The patch that the binder covers on this target, a barstar family protein from Bacillus, is mostly helical, with a short strand and its neighboring loops at one edge. It is rich in acidic side chains, with a few basic and hydrophobic ones among them. The binder is a 79-residue minibinder.

Target sequence: MIEIEQKIKTLNEPFVHLVITDEIYELTKINFKDTFKYILIDGKKCMDVESLFNEFSTKMEFPDYFGRNWSAFDECINDLSWLSAQGYVMFISDVDQVLVKEDKDFRILMGILYDCCEEWLQGREYGEFITIPCPFHIILHSNMKIGSHTISRLKQIGIEEIDIIK

Starting binder: MAFLFLIAGASERLRELLEEVYDEVRSRYYASFDEEYQAINELAAAVKEKMGDDLSISDKSALRRFRRDLLIEALEEEQ

Modelled complex:
């Protein structure tokens, strides 16, 4: 876990990390900067698109005008002016449960999440809200029993180089 | 037509390439969402390669939004 602690503070790739462990408690030992925002997404609450939008909007405090579609979701996670921080770490527990029967939506979600990290790295000079470059890291979690399935699912949607941390 | 207005901020060169991609995607038959998804990603990657170092920050953002919206449209059409 020391390796992940150092990685989540940088503007260096990779920005998405997969932790396969039965000991999720070890993830609570990660030392975050006081200026970072830590976002806990419960993958068990994201099994369909509506539930996913509820979990993300609650945990990331999306504004009331959130349109509850993928385009609106993408705009919100690339804005976060209401959760201003010098860096973001999003932890998604039990990622194998996320959109578990909606593989097409899972592809859309993962594309948005990977792009989000890159967008925050570059900063945004256009649109409604201007952002400055900052680190945005995502920690995906699965238990040991299903870790190989999670890896296969990510590869199947075109994510060939997965940063697996043990 | 309205789709093309979503590439605001794109340079002239990028806009021309994205119009070609849009036309190609709309003219192809895809047997499944998976095929369309892969084709869209491959075409977007080819644009990024053709632009090389000429991609400004605004170009990168425009290309990302273009790919996103095209994939969302593909998903909605299957449903």

The binder's third helix sets Phe33 against the target's Lys104, and Asp34 and Tyr37 against the target's Arg107. Its fourth helix supplies the rest of the interface, with Arg64, Arg67 and Arg68 facing the acidic residues. All structures and effects on binding described here come from computer prediction, not from measurement. Each step makes a swap in the binder and is compared with the running best, initially the starting design.

The first step, Leu75Phe, is predicted to diminish binding. Leu75, near the end of the fourth helix, rests against the target's Lys104, and with phenylalanine there the binder has no reliable modelled placement. The rigid ring may be too bulky for the spot.

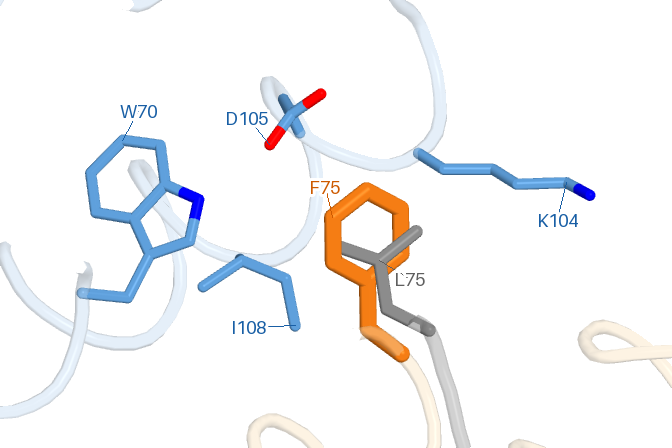
Leu75Phe beside the target's Trp70, Lys104, Asp105 and Ile108, with the old side chain in gray, the new one in orange and target residues in blue. Throughout, dashed lines are the polar contacts of just the one model drawn; the text follows the consensus of the predictions, so the two can differ.

With Arg68His, the modelled interface deteriorates. The arginine lies against the target's Asp74 and forms a salt bridge with it, whereas the histidine variant cannot be positioned with confidence. Histidine is shorter and mostly uncharged, so it probably cannot maintain that pairing.

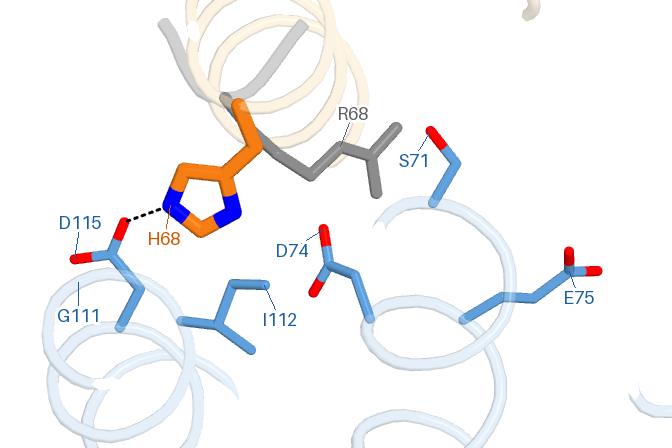
Arg68His with the target's Ser71, Asp74, Glu75, Ile112 and Asp115.

Ile57Lys leaves predicted affinity about the same. Ile57, at the start of the fourth helix, only grazes the target's Gln122, Gly123 and Glu125. Lysine forms a hydrogen bond to the Gln122 backbone and a salt bridge with Glu125, and the binder's Ser61 and Arg68 also pick up contacts. These bring no clear gain, perhaps because polar pairs at an exposed edge compete with water. The swap is not kept.

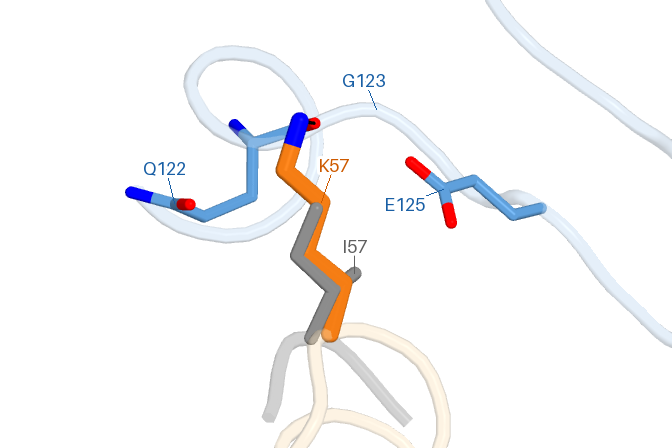
Ile57Lys next to the target's Gln122, Gly123 and Glu125.

Arg64Phe is disfavored by the calculation. Arg64, in the middle of the fourth helix, forms salt bridges with the target's Asp74 and Glu119 and leans on Asp115. With phenylalanine, the arrangement of the complex becomes uncertain. A plausible reason is that the ring offers no polar group to the surrounding carboxylates.

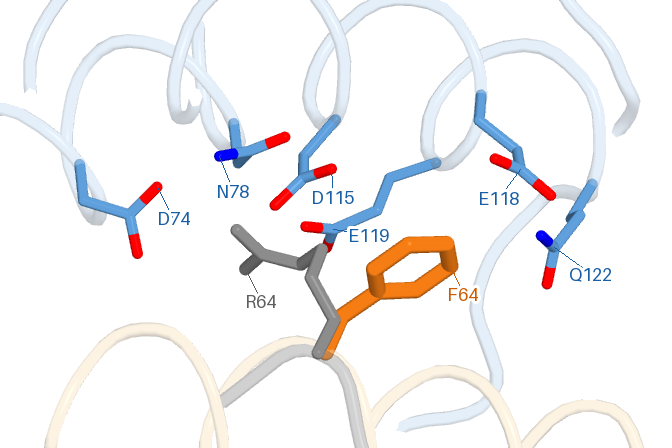
Arg64Phe among the target's Asp74, Asp115, Glu118 and Glu119.

Predicted affinity decreases with Ile72Leu. The isoleucine sits against the target's Trp70 and Ser71, and the leucine variant yields no dependable model of the complex. The two side chains match in size and are both hydrophobic, which suggests that the position of the branch matters here.

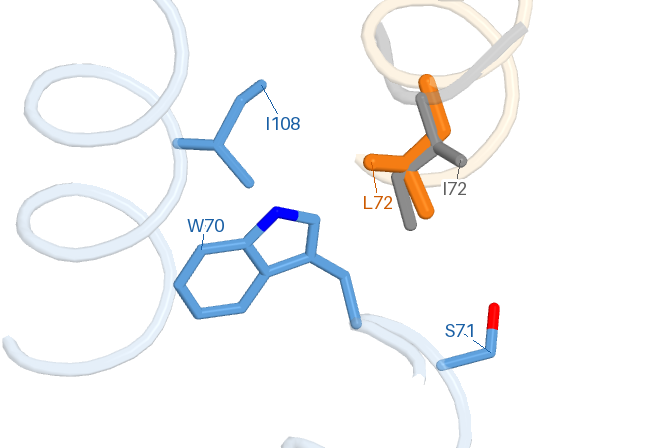
Ile72Leu facing the target's Trp70, Ser71 and Ile108.

Arg67Glu is predicted to be severely damaging. Arg67 forms a salt bridge with the target's Asp115, and once the charge is reversed, no convincing binding arrangement emerges. Glutamate would replace attraction with repulsion on an already acidic surface, which probably accounts for the size of the loss.

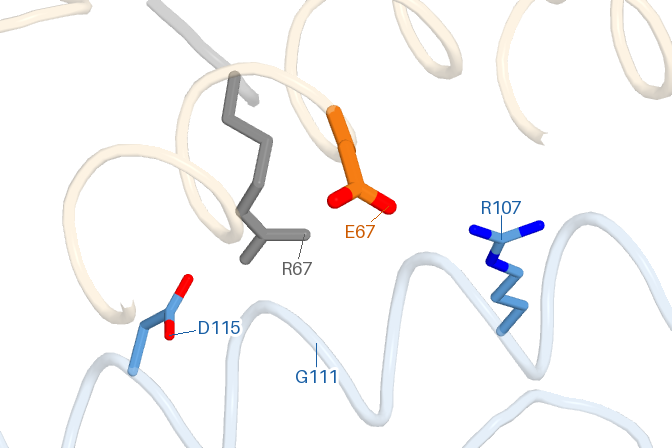
Arg67Glu near the target's Arg107, Gly111 and Asp115.

The calculation disfavors Leu75Ile. Isoleucine keeps leucine's contact with the target's Lys104 and adds one with Ile108, while the binder's Tyr37 gains a hydrogen bond to the backbone of the target's Ile157. The binder's Glu78, however, stops resting against Lys104. These changes do not clearly explain the decline.

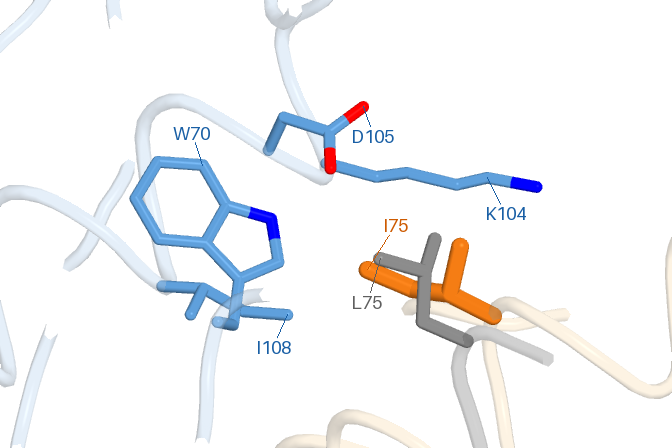
Leu75Ile with the target's Trp70, Lys104, Asp105 and Ile108.

With Leu75Gln, predicted affinity decreases sharply. A polar amide replaces the hydrocarbon that lay along the target's Lys104, and the binder's position becomes uncertain. Together with the phenylalanine and isoleucine results, this suggests that the site prefers a nonpolar side chain, and one with leucine's particular shape.

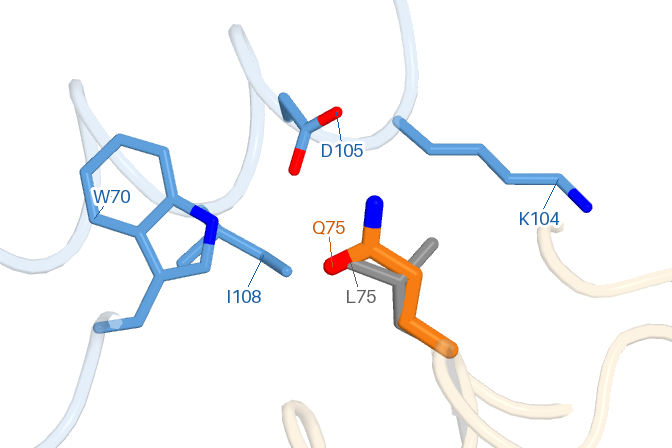
Leu75Gln shown against the target's Trp70, Lys104, Asp105 and Ile108.

Phe33Gln, in the third helix, is predicted to diminish binding. Glutamine still touches the target's Lys104, as the ring did, but the binder shifts. Its Arg68 leaves the target's Asp74 for Gly111, its Leu75 loses Lys104, and its Ile57 comes to rest on the target's Arg124. The ring may therefore help hold the whole binder in register.

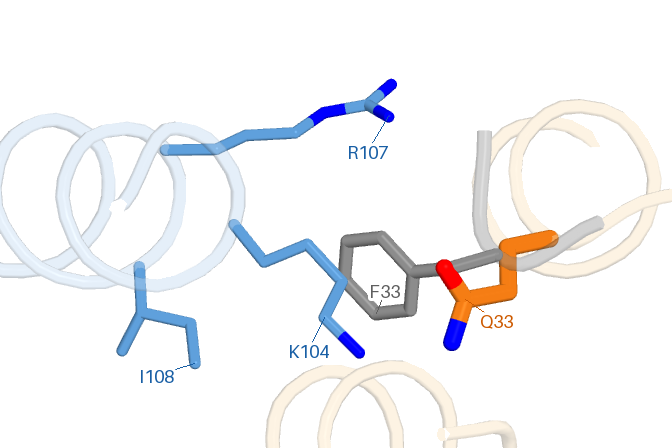
Phe33Gln beside the target's Lys104, Arg107 and Ile108.

Ser58Asp is tolerated in the calculation, with essentially no change. Ser58, early in the fourth helix, has no lasting contact with the target, and aspartate merely brushes the target's Glu125 and Tyr126. The binder's Ser61 gains a hydrogen bond to the target's Glu119. So light a contact may leave little to gain or lose, and the starting design remains the running best.

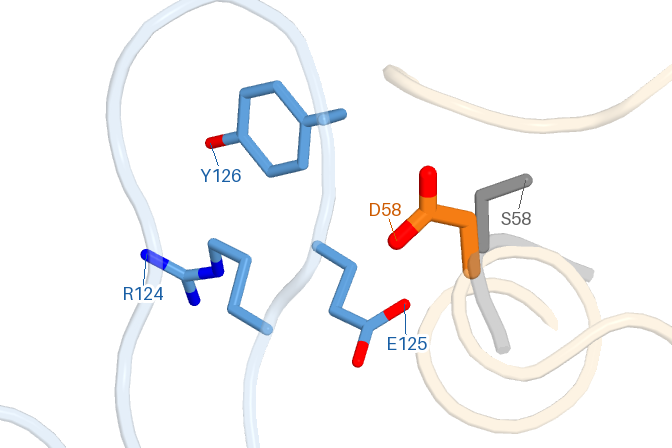
Ser58Asp near the target's Arg124, Glu125 and Tyr126.

The modelled interface deteriorates greatly with Phe33Leu. Phenylalanine's ring lay against the target's Lys104, and with leucine the prediction finds no trustworthy fit. Since neither a polar nor an aliphatic replacement matches it, the broad, flat ring seems to be what counts. The contacts do not show why leucine fares worse than glutamine.

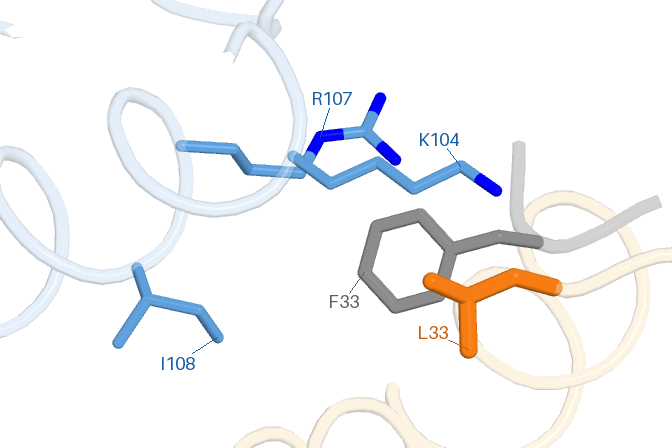
Phe33Leu with the target's Lys104, Arg107 and Ile108.

Tyr37Gln is predicted to be damaging. Tyr37, one turn along the third helix from Phe33, lies against the target's Arg107, and the glutamine variant has no well-defined placement. Aromatic rings make good partners for arginine's flat, charged end, and a small amide probably covers it less well.

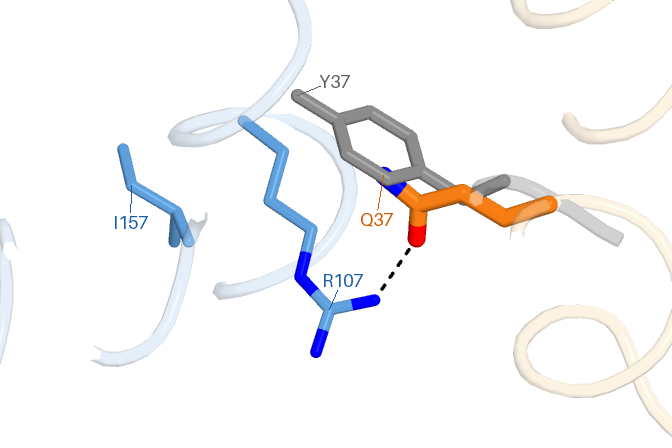
Tyr37Gln alongside the target's Arg107 and Ile157.

Tyr37Met is disfavored by the calculation. Methionine puts a flexible, hydrophobic chain where the ring met the target's Arg107, and the modelled complex is again unreliable. Hydrophobicity alone appears insufficient, which points to tyrosine's ring, its hydroxyl or both.

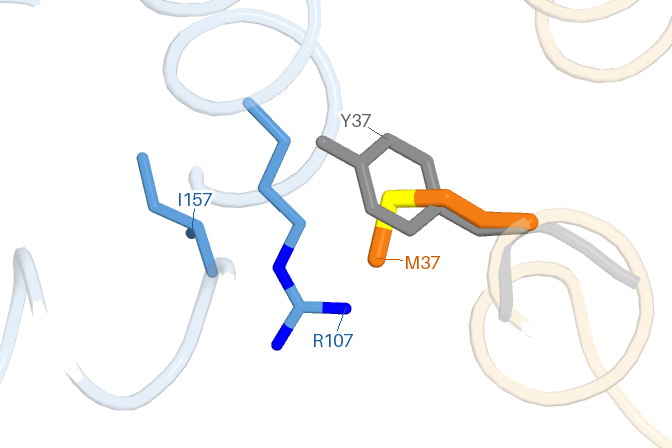
Tyr37Met with the target's Arg107 and Ile157.

For Arg64Lys, predicted affinity decreases. Lysine keeps the positive charge that paired with the target's Asp74 and Glu119, yet the binder cannot be placed with any certainty. Charge alone is evidently not enough in the model, and the reach and hydrogen-bonding geometry of the side chain may matter more.

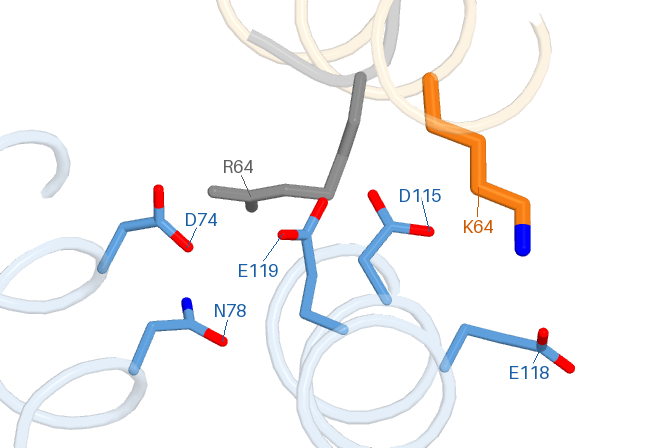
Arg64Lys among the target's Asp74, Asn78, Asp115, Glu118 and Glu119.

Arg64Tyr is predicted to boost binding greatly. Arginine's salt bridges to the target's Asp74 and Glu119 give way to a tyrosine that lies against Glu118 and Glu119 and forms a hydrogen bond with Glu118. The binder also shifts, bringing its Phe33 onto the target's Ile108, its Ile57 onto Arg124, and its Ser58 into a hydrogen bond with Glu125. Phenylalanine lacks only the hydroxyl and was disfavored, so the gain probably depends on that group, with the ring holding it in place. This design becomes the running best.

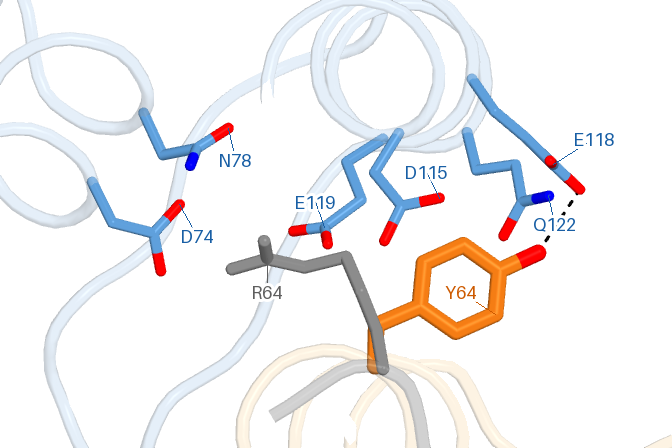
Arg64Tyr with the target's Asp74, Asp115, Glu118, Glu119 and Gln122.

Adding Gln38Asp to the Tyr64 design, the modelled interface improves. Gln38, in the third helix, has no persistent contact with the target, whereas aspartate forms a salt bridge with the target's Arg107. The binder's Asp34 and Tyr37 already engage that arginine, and a further negative charge likely helps secure it. The swap is carried forward.

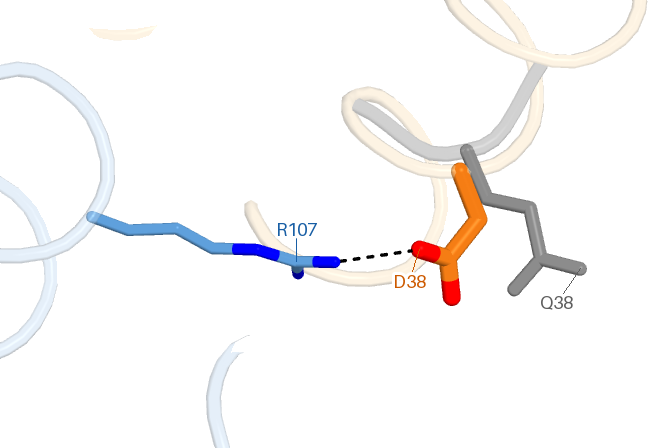
Gln38Asp next to the target's Arg107.

The best design overall is Gln38Asp/Arg64Tyr, which has a confidently modelled interface and is predicted to bind far better than the start.

Final binder: MAFLFLIAGASERLRELLEEVYDEVRSRYYASFDEEYDAINELAAAVKEKMGDDLSISDKSALYRFRRDLLIEALEEEQ

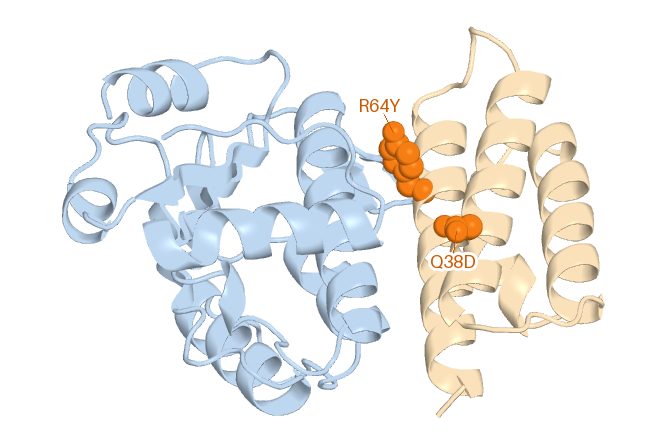
The whole final complex, with the target in pale blue, the binder in pale orange and the side chains changed by Gln38Asp/Arg64Tyr as orange spheres.

On the third helix, the predictions favor aromatic and acidic side chains facing the target's basic residues. The binder's Phe33 covers Lys104 and Ile108, while its Tyr37, Asp34 and Asp38 gather around Arg107.

On the fourth helix, they favor tyrosine at position 64, against the target's Glu118 and Glu119, and arginines at 67 and 68. In the final model Arg67 pairs with Asp115, and Arg68 with Asp74, Asp115 and Glu119. Farther along, closely fitting hydrophobic residues are preferred, with Ile72 on the target's Trp70 and Leu75 against Lys104, Asp105 and Ile108. The binder's Glu78 adds a salt bridge to Lys104. Positions 57 and 58, by the target's strand, accepted charged residues without benefit, though only in the starting design.

The predictions argue most strongly against a negative charge at 67, a polar amide at 75 and leucine at 33. They also disfavor giving up the ring at 33 or 37, histidine at 68, and phenylalanine or lysine at 64. Even exchanging leucine and isoleucine at 72 or 75 lowers predicted affinity, so this surface appears to select for shape as well as for charge and hydrophobicity.